The target is Protein LURP-one-related 7 from Arabidopsis thaliana: MADSETPYHPDPEDLRRIPVDLFASKKLPGLSSGDLGFADSSEHLVFILRKSSSSLKSLLDSSGVPLFSISRLHNGVWELHKGDVEKRKDLVLTVKRTSKRFSKTESEVSFAGESSENLVIKGVPFQKSCTIYSQDSIVAQTSLMYKLRQIYVGRSKFRLTIFPGSIDHSLVVAMVAIFLQG

The starting binder is a nanobody (VHH) of 120 residues: ELQLVESGGGLVQAGGSLTVSCAASGFTFDDYAMGWSRQAPGKERELVAGITSGGSTYYADTVKGRFTISRDNAKNTLYLQMNSLKPEDTAMYYCAAEDLWGEYSDFDYWGQGTQVTVSG

Numbering is sequential along each chain and follows no antibody scheme. The site combines hydrophobic patches with many basic side chains. The binder's CDR2 loop hydrogen-bonds to the target's last residues, Q181 and G182, and to its R72, R97 and K100. Target F126 lies among binder A33, L47, T52, Y58 and F107. In CDR3, W101 rests on target L36 and L49 and E98 pairs with target K128, while D31 in CDR1 pairs with target K51. All structures and binding outcomes here are predictions, with no measurements behind them.

The first trial applies S53W+S56D+T57Y+G102W+E103T to the starting binder, and the variant is predicted to show greatly reduced binding. In the parent sequence, binder S53, S56 and T57 make hydrogen bonds involving target R72, R97, F102, Q181 and G182, whereas binder G102 and E103 only graze the surface. The variant cannot be placed reliably on the target. Added bulk and charge may disrupt the CDR2 network, but no single change can be blamed, and none is kept.

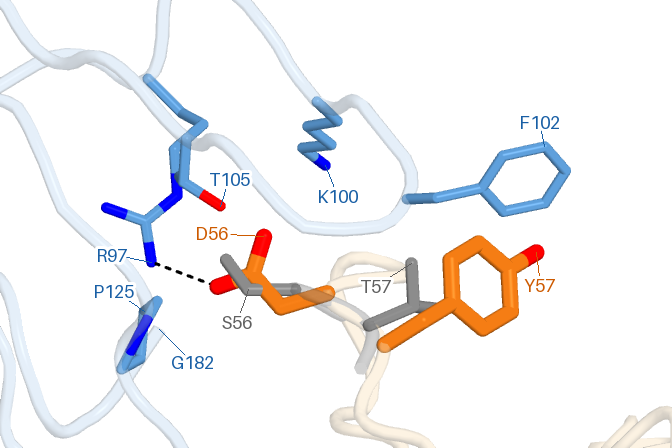
S56D and T57Y near target R97, K100, F102 and G182, with old side chains in gray, new ones in orange and target residues in blue. The close-ups each come from a single predicted structure, whose polar contacts are dashed; only those that persist from model to model count as bonds in the text.

In the second trial, E98D+D99Q+L100Y+W101F+Y104W within CDR3 favors predicted binding, and the variant becomes the parent sequence. The pose shifts. Binder L100 leaned on target Q181, but Y100 lies against target G34, D35, L36, L49 and K57 and hydrogen-bonds to the backbone of G34 and L49. Binder F101 settles among target L36, K128, F158, A177, L180 and Q181. The salt bridge from binder position 98 moves from target K128 to K26, binder Q99 bonds to the backbone of target G34, and position 104 still has no lasting partner. Fuller coverage of hydrophobic surface by two adjacent rings is a plausible cause, although the five changes are not separated.

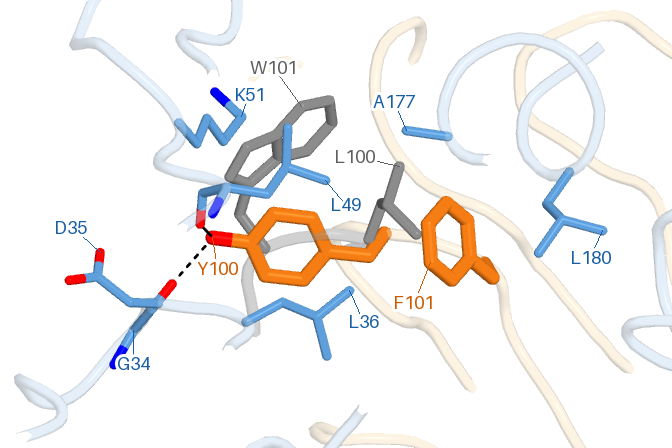
W101F and L100Y among target G34, L36, L49, A177 and L180, with the old binder superimposed on the new pose.

Modelled binding, given F101W+W104Y, drops in the third trial, and the parent sequence stands. Binder W101 retains target L36, K128, F158 and L180 but loses the contacts that phenylalanine made with A177 and Q181. Binder Y104 merely brushes target Y146. The pocket probably fits the smaller ring better, particularly as position 104 contributes so little direct contact.

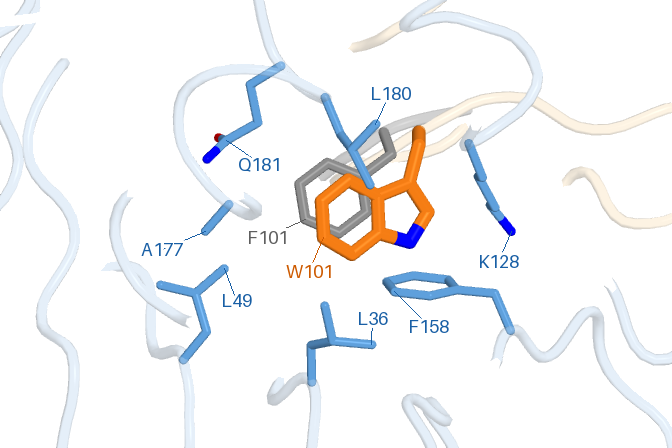
F101W among target L36, K128, F158, A177, L180 and Q181.

The A97K+Q99E+D106S variant of the fourth trial shows much weaker computed binding and is set aside. Beforehand, binder A97 has no stable target contact, Q99 bonds to the backbone of target G34, and D106 lies at the fringe of target K26 and K128. Afterward there is no dependable pose to inspect. A long, charged lysine at the base of CDR3 might disturb the loop's shape, but the contacts do not settle the cause.

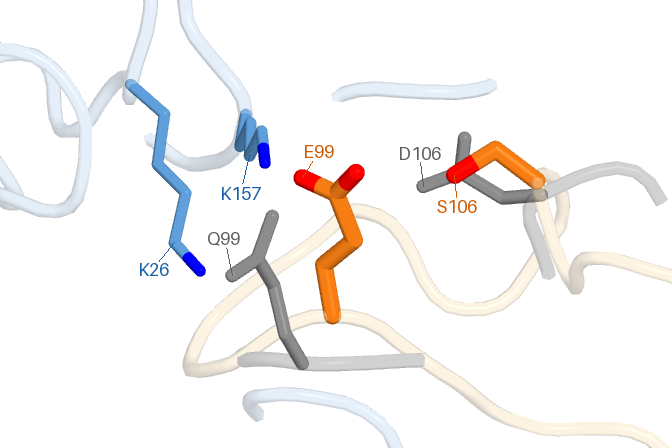
Q99E and D106S near target K26 and K157, with the old binder superimposed on the new pose.

In the fifth trial, Y100W+E103T is predicted to favor binding, and both changes are carried forward. Binder W100 gives up tyrosine's hydrogen bond to target L49 but keeps the one to G34. It still covers target L36, L49 and K57 and now reaches K26, R50, K51 and Q181. A broad indole suits such a surface, where leucines adjoin the long aliphatic stems of basic residues. Binder T103 stays against target K128 without glutamate's salt bridge, and binder D31 trades its salt bridge with target K51 for a backbone hydrogen bond. The larger ring seems the likelier source of the gain, though it is not tested alone.

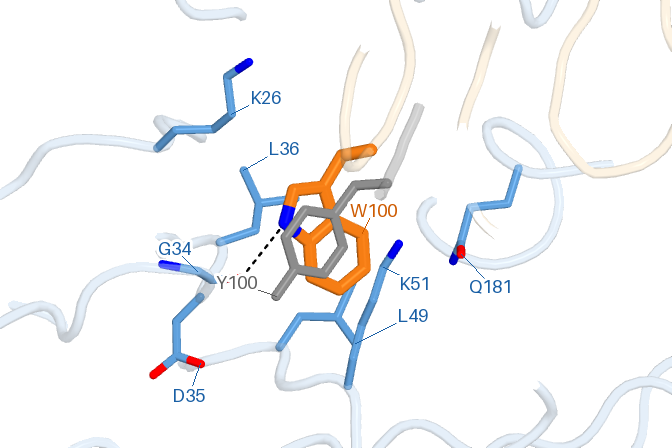
Y100W beside target K26, G34, L36, L49, K51 and Q181.

With S53E+W100Y+T103E, the sixth trial, expected binding falls, and the parent sequence is retained. Binder Y100 recovers the hydrogen bond to target L49 but lets go of R50, K51 and Q181, while binder E103 again pairs with target K128. Binder E53 contacts target Q181, loses the backbone bond to R72 and forms no salt bridge. The result fits a preference for tryptophan at position 100, with the share of S53E unresolved.

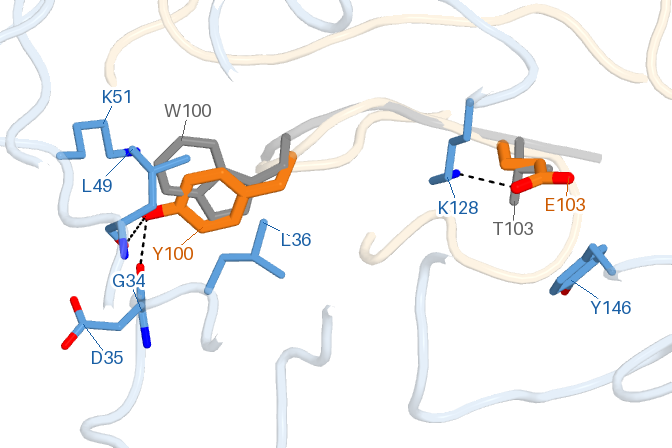
W100Y and T103E with target G34, L36, L49, K51, K128 and Y146.

The seventh trial's Q99L+T103E+W104L variant shows slightly reduced binding in the prediction and is not adopted. Binder Q99 touched target G34 and bonded through its backbone to K51, whereas L99 simply rests against K51. Binder L104 makes no persistent contact. Binder E103 restores the salt bridge to target K128, but CDR2 loses contacts with target P125 and S103. Once more, that ion pair appears insufficient to offset the accompanying changes.

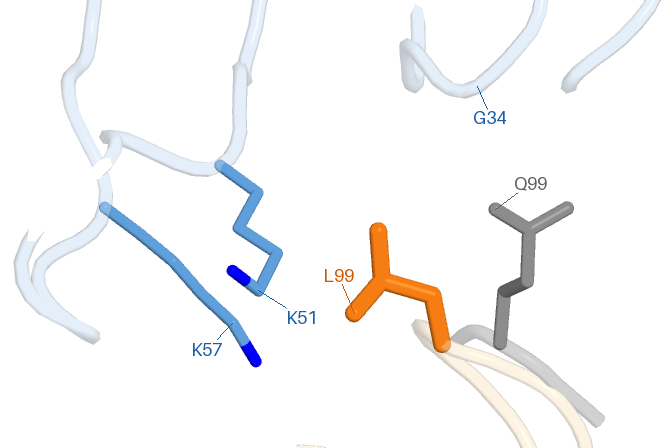
Q99L beside target G34, K51 and K57.

In the eighth trial, S53W+S56N+D106L within the binding loops strongly disfavors modelled binding, so the parent sequence remains. Binder W53 spreads over target S55, K57, R72, W78 and Q181 but lacks serine's backbone bond to R72. Binder N56 keeps the bonds to target R97 and G182 while leaving P125, and binder G54 and T57 lose their backbone bonds to target R97 and S103. Binder L106 touches target K26 and K157 but cannot keep aspartate's salt bridge with K128. The new packing may come at the cost of a well-seated CDR2 and a useful negative charge.

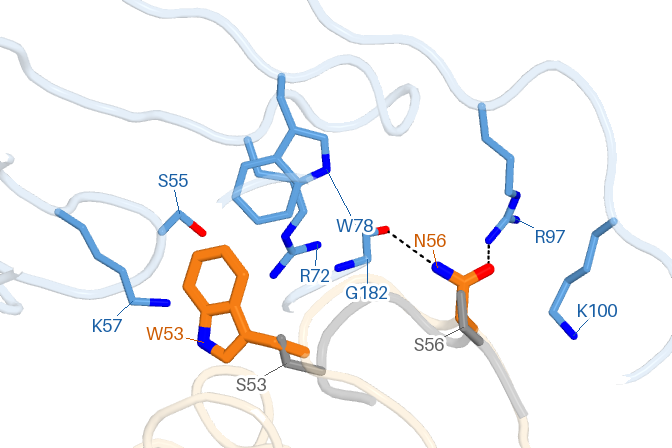
S56N and S53W among target K57, R72, W78, R97, K100 and G182.

Predicted binding, given F27R+G35A+S53E+T103Y, rises in the ninth trial, and all four changes enter the parent sequence. Binder E53 keeps the backbone bond to target Q181 and now forms salt bridges with K57 and R72, a natural match of acid to basic patch. These bridges were absent in the sixth trial, so any benefit of glutamate seems to depend on context. Binder Y103 adds target R155 to threonine's contact with K128, and binder D31 regains its salt bridge with target K51. Binder A35 scarcely reaches target F126, and position 27 stays clear of the target, so any effect of those two is probably indirect.

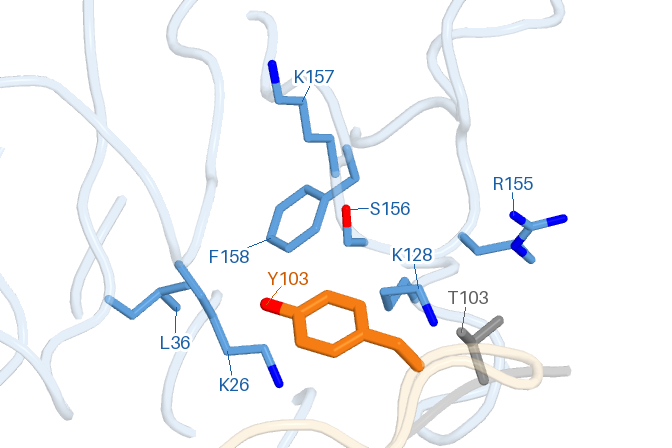
T103Y near target K128, R155, S156, K157 and F158.

The W104D+S105W variant of the tenth trial shows essentially unchanged computed binding and is not kept. Binder W104 only skimmed target Q127 and R155, and D104 has no steady partner. Binder W105, unlike serine, reaches target K147 and R149, but elsewhere binder Y103 parts from target K128 and binder G54 from target R97. Gains and losses may roughly cancel.

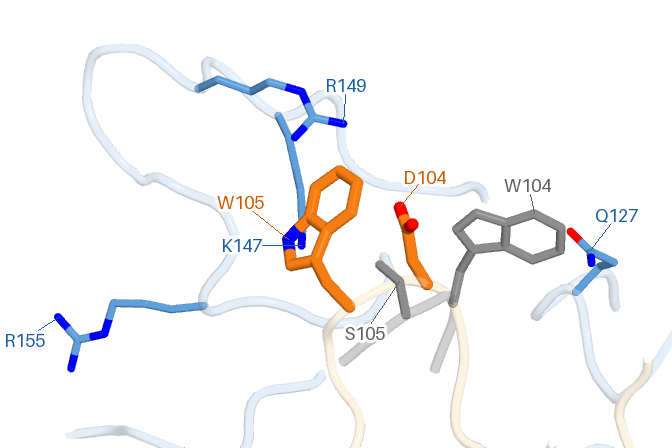
S105W and W104D with target Q127, K147, R149 and R155.

In the eleventh trial, W104S+S105W has a roughly neutral influence on predicted binding, leaving the parent sequence in place. Binder S104 does not engage the target, and W105 this time lies on target V153. A ring that switches partners when its neighbor changes probably has no defined pocket.

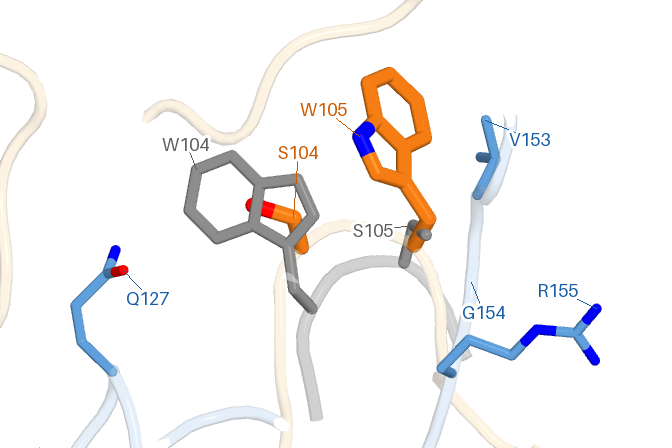
S105W and W104S with target Q127, V153, G154 and R155.

Given Q99L+Y103Q in the twelfth trial, modelled binding stays about level, and neither change is retained. Binder L99 holds on to target K51 but loses glutamine's contacts with G34. Binder Q103 replaces tyrosine's packing against target K128 and R155 with hydrogen bonds to F126, Q127 and K128. The salt bridge to target K51 passes from binder D31 to E53. The two arrangements appear to be of similar value.

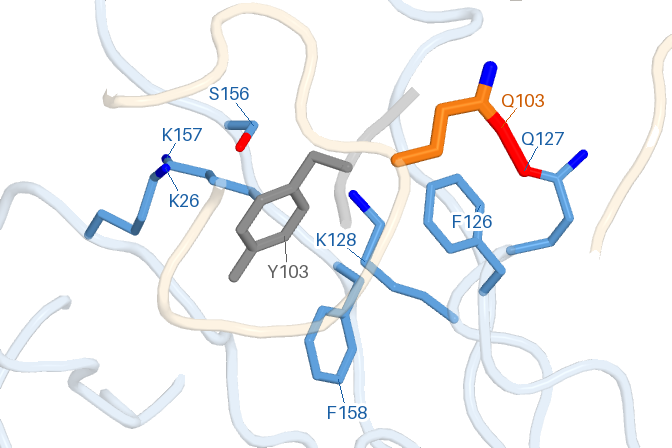
Y103Q near target F126, Q127, K128 and F158.

The thirteenth trial's W104P+S105W variant is expected to bind about as well as the parent sequence, which is kept. Binder P104 has no stable contact, and W105 finds yet another resting place, on target Y146 and R155. Among several shifts elsewhere, binder E53 loses its salt bridge with target R72, suggesting that this one pair is not indispensable.

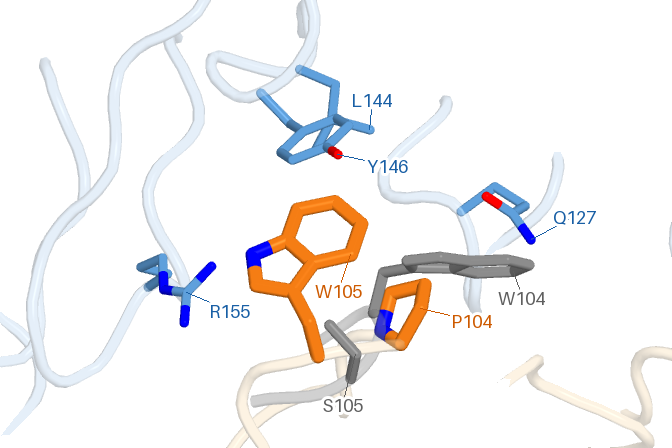
S105W and W104P with target Q127, L144, Y146 and R155.

In the fourth-position CDR3 neighborhood of W100 through Y103, the fourteenth trial makes the single change Y103T, which is about neutral for predicted binding and is not adopted. Tyrosine's packing against target K128 and R155 gives way to glancing contacts with F126, K128 and K157. Because this reverses just one change from the ninth trial, it implies that the earlier gain lies mainly with F27R, G35A and S53E, of which S53E has the clearest explanation in the contacts.

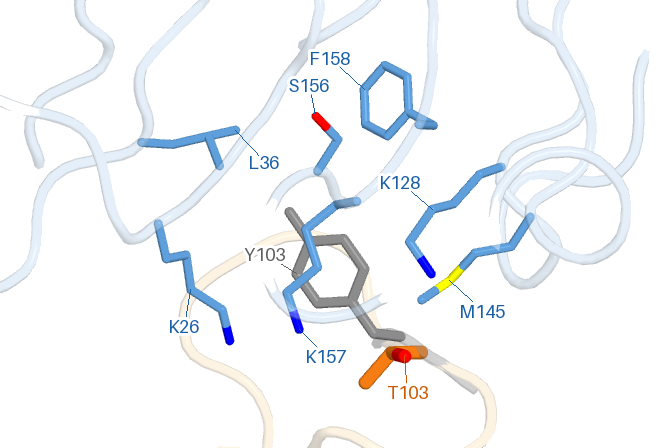
Y103T near target K128, S156, K157 and F158.

The best design overall is that of the ninth trial, predicted to bind far better than the starting nanobody: ELQLVESGGGLVQAGGSLTVSCAASGRTFDDYAMAWSRQAPGKERELVAGITEGGSTYYADTVKGRFTISRDNAKNTLYLQMNSLKPEDTAMYYCAADQWFGYWSDFDYWGQGTQVTVSG

It differs from the start by F27R+G35A+S53E+E98D+D99Q+L100W+W101F+E103Y+Y104W, and its interface is modelled with confidence.

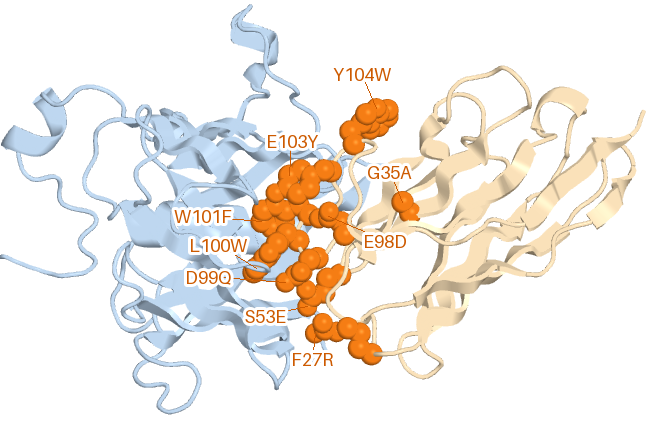
The final complex, with the target in pale blue, the binder in pale orange and side chains that differ from the start as orange spheres.

Against this target, the predictions favor two adjacent aromatic residues in CDR3: a broad tryptophan at binder position 100, covering target L36, L49 and the surrounding lysines, and a smaller phenylalanine at 101, fitting among target L36, F158, A177 and L180. Around them, the best design meets positive charge with acids, pairing binder D31 with target K51, binder E53 with target K57 and R72, and binder D98 and D108 with target K26. Small residues at binder positions 54 to 57 maintain the hydrogen bonds to the target's C terminus and to its R97, K100 and S103, while binder L47, T52, Y58 and F107 enclose target F126.

Binder position 103 accepts tyrosine, threonine or glutamine, and positions 104 and 105 tolerate change without predicted gain. The combinations to avoid are those that crowd CDR2, notably with tryptophan at 53, or that remove the acid at 106, including the one that also puts lysine at 97. Each of these warnings rests on several changes made together. Extra contacts at the rim count for little in these predictions, which favor a close aromatic fit and an intact CDR2 network.